# Designing a minibinder against a Burkholderiaceae histidine kinase

The target is a histidine kinase from Burkholderiaceae, possibly just one domain of it. Its site spans helix, strand and loop, with aromatic side chains set in a largely acidic surface.

Target sequence: MHIGRISTQPVESCTAECSAFELADRMRHAHVGDIVVIEYRNGEAIPIGLVTDRDLVIEVMARGDDPGDVTAGQIMSRGLVVVSDTDEIGVALEEMRRSGIRRLPVVDDAGRLAGIVTLDDIVEHLAGLLGGVAEVGKLQQIEEQRFRA

Starting minibinder, 64 residues: MKPTEMELLQMQQVVSRQIEAVMAQKAQSKKGKKAQAKALEELRAELARLRKEYREVRRENKAQ

The predicted pose of the binder on its target:
Amino acid sequence: MHIGRISTQPVESCTAECSAFELADRMRHAHVGDIVVIEYRNGEAIPIGLVTDRDLVIEVMARGDDPGDVTAGQIMSRGLVVVSDTDEIGVALEEMRRSGIRRLPVVDDAGRLAGIVTLDDIVEHLAGLLGGVAEVGKLQQIEEQRFRA
Amino acid sequence: MKPTEMELLQMQQVVSRQIEAVMAQKAQSKKGKKAQAKALEELRAELARLRKEYREVRRENKAQ
């Protein structure tokens, strides 16, 4: 199962120039816990970072910094980890496990932001597979009953 | 009447969204790229001005 088939859209994003106040306001209005930081290359949105609501607590509030005077570029982690929309789900899961994160930006072949994949998306997909396994067992039982009659 | 700290933050959000919209344009011609660069320069100058005003108003409020 390719990540592109389970990833969510739309993805809330901002540029590195956005203030921490604006990040929090966007999270509140979009009902999300993270914002992908992007830069534009030839009009295409390229992910360069991620800021979470936890990052705002730890890097702004706990430091006593003014949220109007701190930017996404200053808060975001360098070395953003992403996955391709053509990667298998196992790649995303391994990366989440390795990095201790629950959300990954998804990119296309050109590195453009294509979506976000979450641990919840993966859990939902796996739950669907487990349901299908149970159905195979039920169908086999129905076939055995038919042959005995 | 002078803008409040909150009004200045909101004005910055508007300008930030305008910058994003201009950056998302796929200008192909030399004239179009030059116009895009000029628009970005003006918007970034406005954002910097609003941030400077925000810091000034905030400093004045804390001095009270």

The binder's first helix runs past target F21, E22, D25 and R26 to target Y40, and the following loop meets target G43 and E44. Its second helix faces the target loops bearing E17, D66 and D69. No experiment stands behind the structures or binding outcomes here; all are computed predictions.

## R58->Y

Q: What happens when tyrosine replaces R58 in the binder's second helix?

A: The substitution is computed to be strongly unfavorable. Arginine lies against target D66 and forms a salt bridge with it, whereas the variant cannot be placed reliably on the target. Its contacts therefore cannot tell us whether the missing charge or the new ring is responsible. The starting design remains the running best.

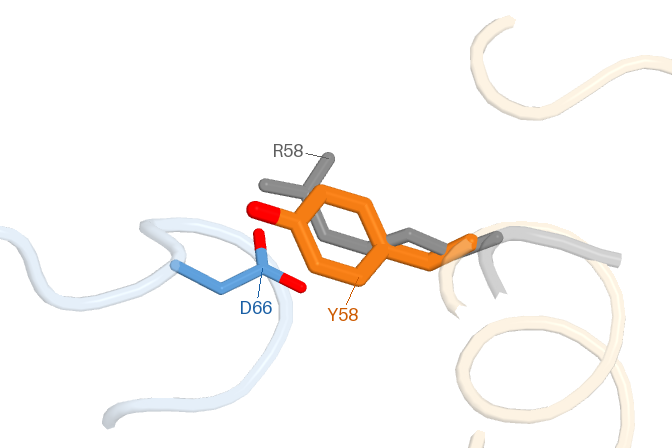
R58->Y beside target D66, with the old side chain gray, the new one orange and target residues blue. These views use one predicted model apiece and draw its polar contacts as dashes; only those that persist from model to model count as bonds in the text.

## E20->I

Q: How does isoleucine fare in place of the first helix's E20?

A: It too is computed to be strongly unfavorable. Glutamate touches target T15 and pairs with target R26, despite sitting near the like charge of target E22. Losing that pairing may be costly, but the variant has no dependable pose to confirm this. E20 stays.

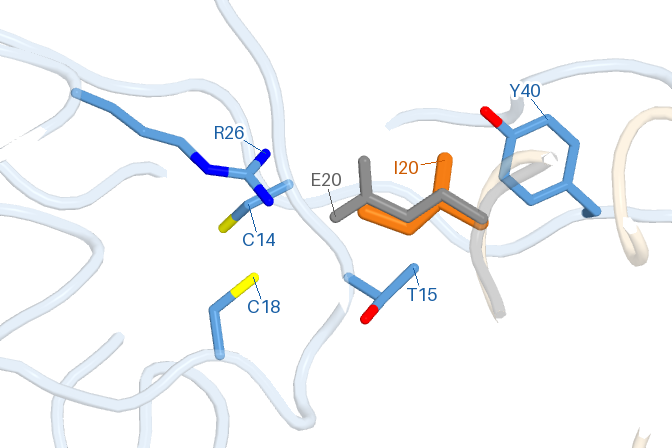
E20->I laid onto the earlier design's pose, with target T15, R26 and Y40.

## Y54->N

Q: Suppose Y54, in the second helix, becomes asparagine. What follows?

A: The result is computed to be unfavorable. Tyrosine hydrogen-bonds to target D66 and rests against both it and target G68; asparagine, probably too short, holds no steady contact. Elsewhere, binder Q13 loses touch with target F21, and binder E20 with target T15. Tyrosine is retained.

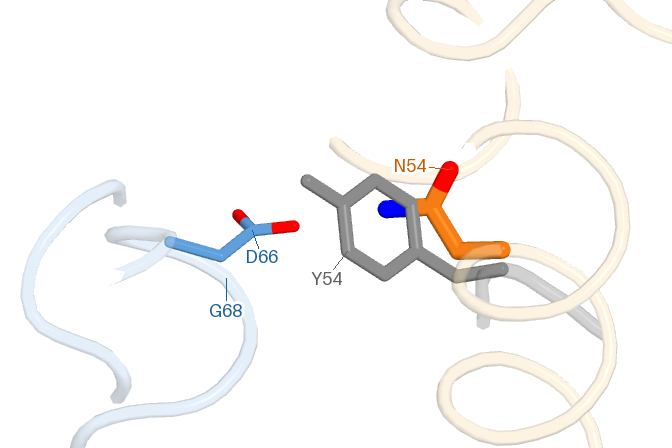
Y54->N near target D66 and G68.

## M23->A

Q: What does trimming M23 to alanine do, late in the first helix?

A: This substitution is computed to be favorable, and the variant becomes the running best. Alanine still touches target Y40, as methionine does. Binder L47 gains contact with target E17, while binder E20 loses contact with target T15. A smaller side chain may let the helices settle more comfortably against the site.

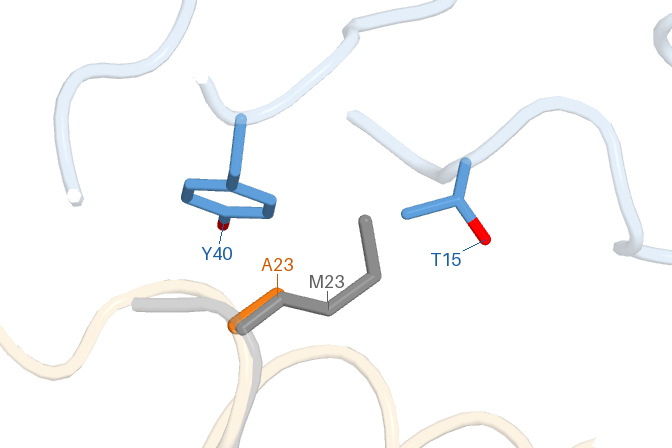
M23->A with target T15 and Y40.

## A24->L

Q: And if the binder's neighboring A24 grows into leucine?

A: That is computed to be unfavorable, so alanine stays. Alanine sits against target Y40, but leucine meets target A45 instead. The larger side chain may not fit where the helix approaches the aromatic ring.

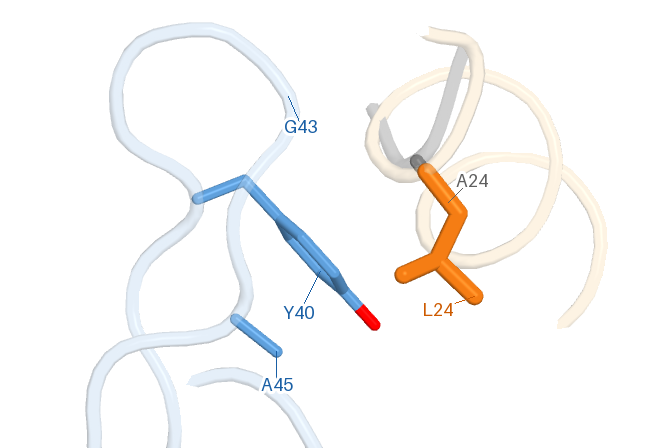
A24->L among target Y40, G43 and A45.

## Q13->M

Q: Midway along the first helix, what comes of exchanging Q13 for methionine?

A: The exchange is computed to be favorable and is carried forward. In the running best it replaces, glutamine contacts target E22 and hydrogen-bonds to target D25. Methionine gives up that bond but lies against target F21, E22 and D25. Its flexible, nonpolar chain plausibly suits the ring and the carbon portions of the acidic side chains.

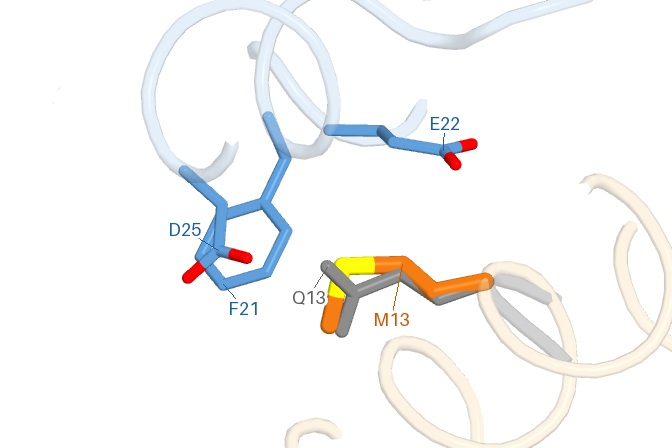
Q13->M beside target F21, E22 and D25.

## R55->K

Q: Does it matter whether the second helix carries arginine or lysine at position 55?

A: The change to lysine is computed to be about neutral. Both touch target D69, but only arginine forms a salt bridge with it. That bridge seems to add little, as is common where water competes for charged groups. The running best keeps R55.

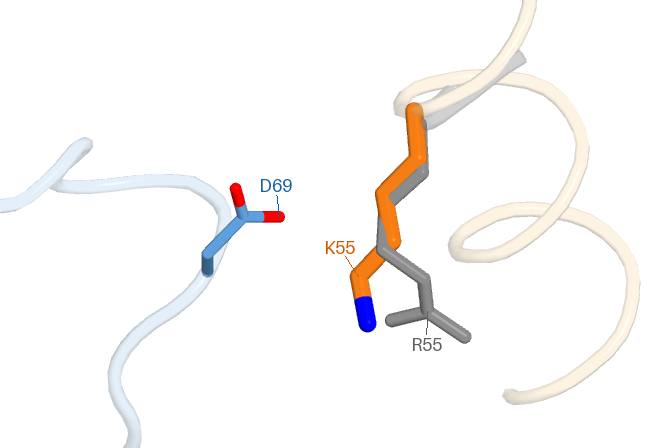
R55->K next to target D69.

## L9->Q

Q: What if L9, in the first helix, becomes glutamine?

A: The variant is computed to be unfavorable and is set aside. Both side chains contact target F21, so the difference probably lies in their chemistry: a polar amide is a poorer partner for a phenyl ring than leucine's hydrocarbon.

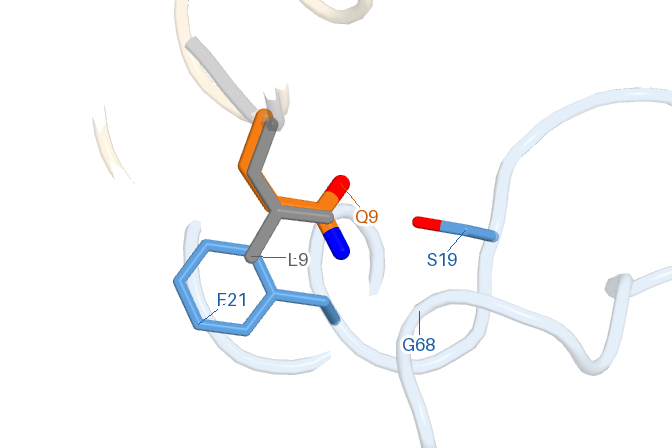
L9->Q with target S19, F21 and G68.

## L9->I

Q: How does isoleucine, an isomer of leucine, do at the same position?

A: It is also computed to be unfavorable, and leucine stays. Isoleucine still meets target F21, but binder M13 loses its contact with that ring. Branching nearer the backbone may disturb how these neighbors fit together.

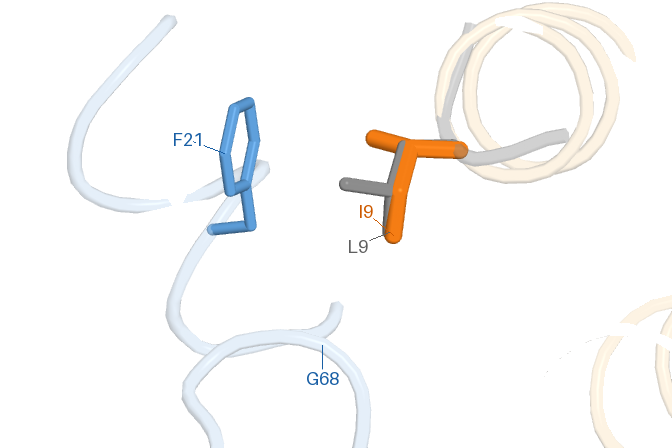
L9->I near target F21 and G68.

## R17->S

Q: What is the effect of serine in place of the first helix's R17?

A: The effect is computed to be unfavorable. Arginine lies against target R26 although both are positive, while serine only grazes it. The long side chain's packing apparently outweighs any repulsion, so a like-charge pair is not automatically a defect. R17 remains.

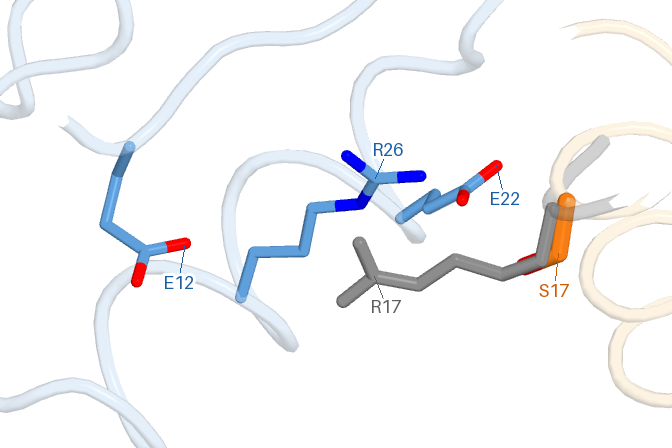
R17->S among target E12, E22 and R26.

## L9->V

Q: Back at binder position 9, where does valine stand against leucine?

A: Valine is computed to be unfavorable, leaving the running best unchanged. Contact with target F21 persists, but a shorter side chain may cover the ring less well. Valine is also generally less at home in a helix.

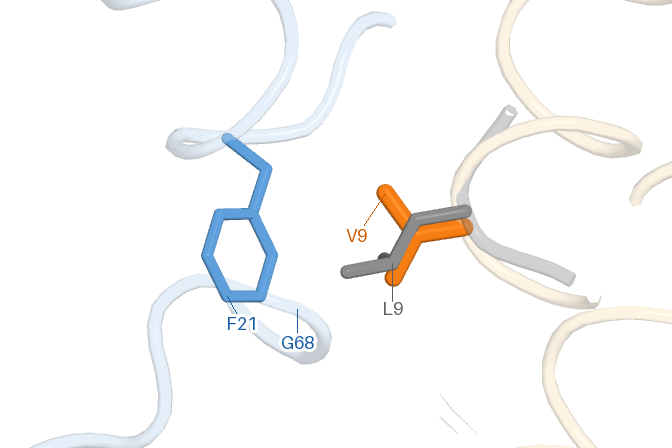
L9->V beside target F21 and G68.

## S16->T

Q: Threonine adds a methyl group to S16 in the first helix. What does that do?

A: It is computed to be favorable, and T16 joins the running best. Serine and threonine both hydrogen-bond to target E22, so the contacts do not explain the gain. Perhaps the methyl group helps hold the hydroxyl in position.

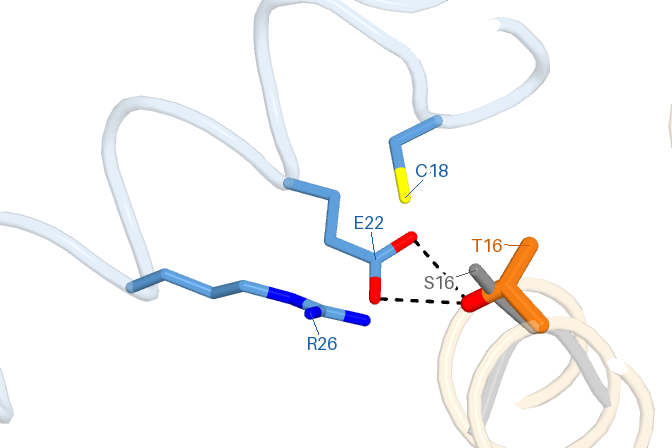
S16->T with target C18, E22 and R26.

## L9->F

Q: What about an aromatic side chain, phenylalanine, at binder position 9?

A: This variant is computed to be strongly unfavorable and is dropped. Phenylalanine keeps leucine's contact with target F21 and also reaches target G68, while binder T16 gains packing against target E22. The added contacts do not account for the result, though the rigid ring may crowd a space that suits leucine.

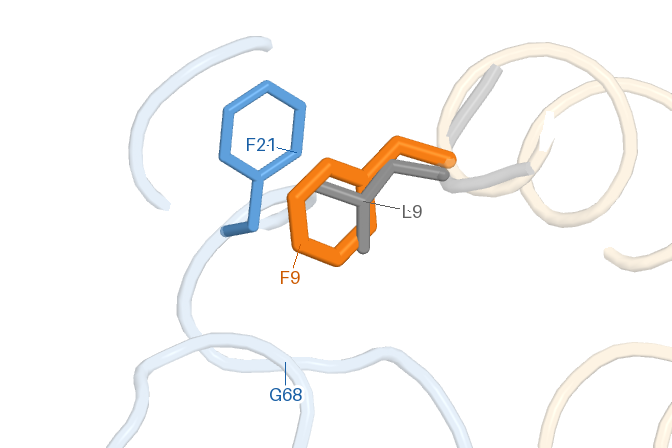
L9->F next to target F21 and G68.

## T16->Y

Q: How does the design respond when binder T16 becomes tyrosine?

A: The substitution is computed to be unfavorable. Threonine's hydrogen bond to target E22 gives way to hydrogen bonding with target T15, including its backbone, and packing against target E17, C18 and E22.

The neighbors rearrange too. Binder R17 leaves target R26 for salt bridges with target E22 and D25, and binder R44 takes over from binder L47 in packing against target E17. The bulky ring may force a poorer overall fit, and T16 is kept.

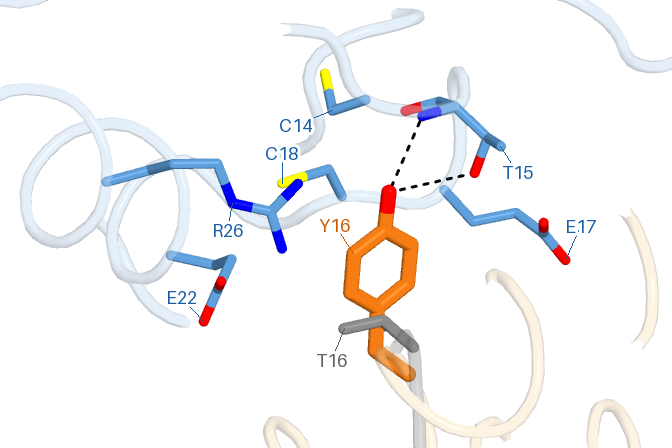
T16->Y among target T15, E17, C18, E22 and R26.

## R58->V

Q: Returning to the second helix, what happens with valine at position 58?

A: The outcome is computed to be roughly neutral, and R58 stays. Valine loses arginine's salt bridge and scarcely reaches target D66. The bridge thus looks dispensable in this design, suggesting that the earlier tyrosine result owes more to the ring than to the lost charge.

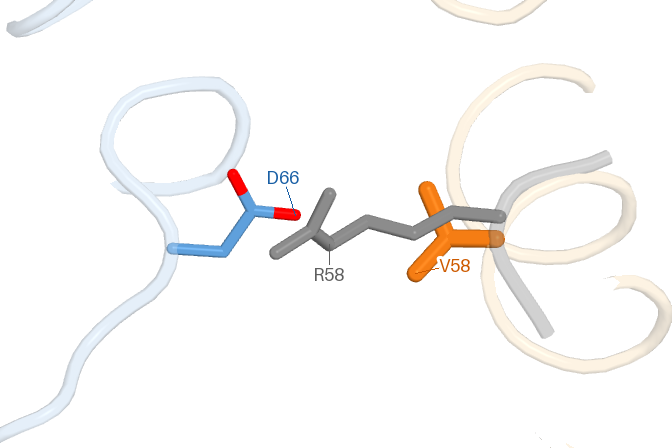
R58->V beside target D66.

## K26->H

Q: In the binder's loop, what does histidine do in place of K26?

A: It is computed to make little difference. Both residues touch target G43, and lysine's salt bridge to target E44 is traded for a hydrogen bond to the backbone of target N42. These interactions may be of similar worth. The running best retains lysine.

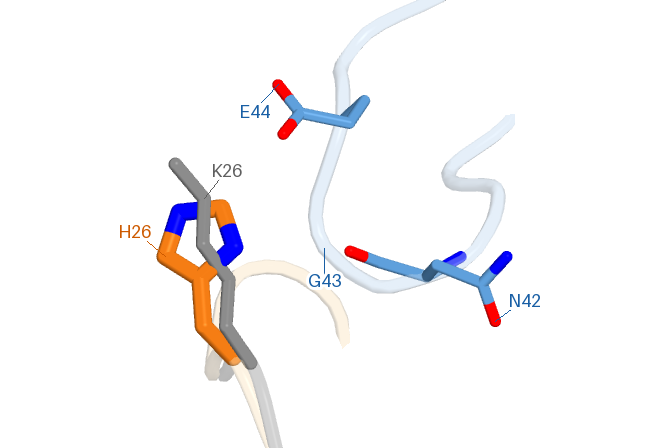
K26->H with target N42, G43 and E44.

## M13->R

Q: What should we expect from arginine at binder position 13?

A: Arginine is computed to be strongly unfavorable, so M13 stays. It touches target E22 and forms salt bridges with target E22 and D25, but loses methionine's packing against target F21 and D25. The charge pairing probably cannot repay both that loss and the cost of stripping water from charged groups.

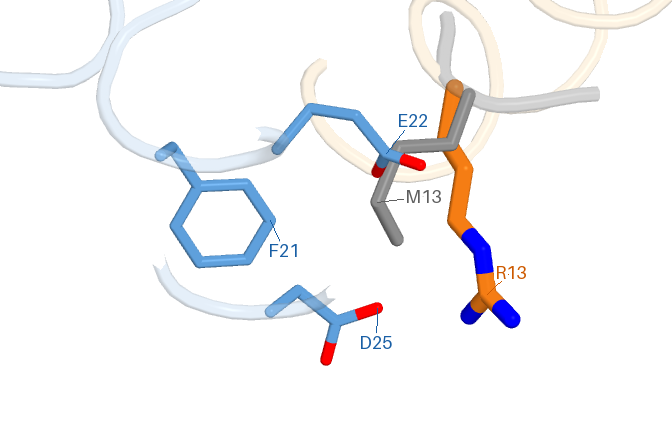
M13->R near target F21, E22 and D25.

## A23->F

Q: How does phenylalanine compare with alanine at binder position 23?

A: It is computed to be unfavorable, and alanine is kept. Either residue contacts target Y40, but with phenylalanine present, binder A24 no longer does. Binder R17 gains a salt bridge to target E12, evidently without compensating. As with methionine here, bulk may hinder a close approach.

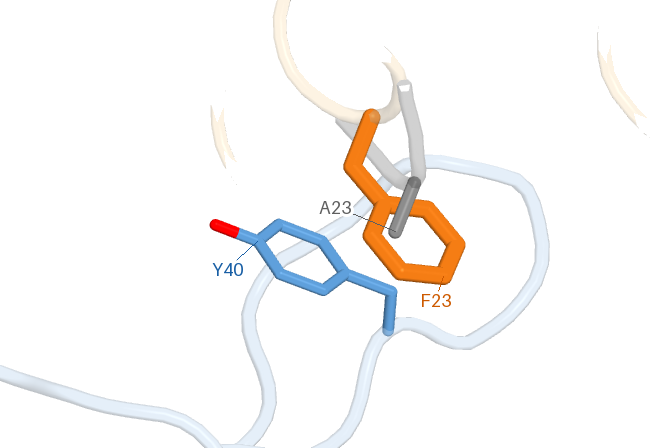
A23->F beside target Y40.

## The overall best design

The best design carries Q13->M + S16->T + M23->A. Relative to the start, it is computed to be strongly favorable, and its interface is predicted with confidence.

Final sequence: MKPTEMELLQMQMVVTRQIEAVAAQKAQSKKGKKAQAKALEELRAELARLRKEYREVRRENKAQ

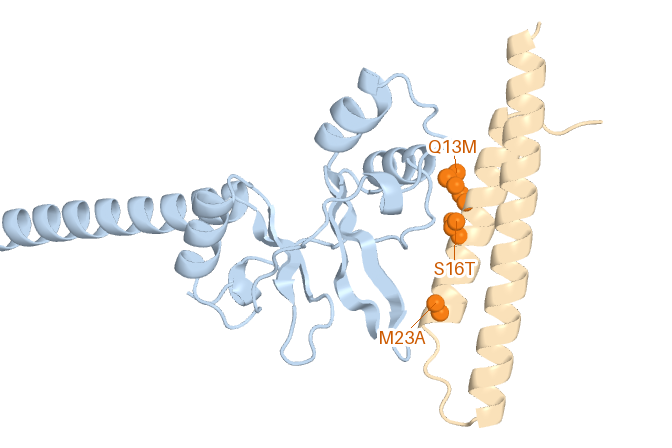
The final complex, with the target pale blue, the binder pale orange and the side chains that differ from the start as orange spheres.

## What this target wants from a binder

The predictions favor well-fitted nonpolar side chains around target F21, supplied by binder M6, L9 and M13. Position 9 prefers leucine to every polar, beta-branched or aromatic alternative tried. Position 13 prefers methionine to glutamine and especially to arginine, despite the acids nearby.

Further along the first helix, they favor a small hydroxyl-bearing residue at 16, with threonine ahead of serine, to hydrogen-bond with target E22. Binder R17 and E20 are best kept beside target R26, and alanines at 23 and 24 suit the approach to target Y40.

On the second helix, the predictions favor Y54 against target D66 and G68. The salt bridges from binder K26, R55 and R58 each appear replaceable, though they are only tested one at a time.

The substitutions to avoid are aromatic rings at binder positions 9, 16, 23 and 58, leucine at 24 and isoleucine at 20. On this acidic surface, predicted binding seems to depend more on side chains that fit than on extra contacts or added positive charge.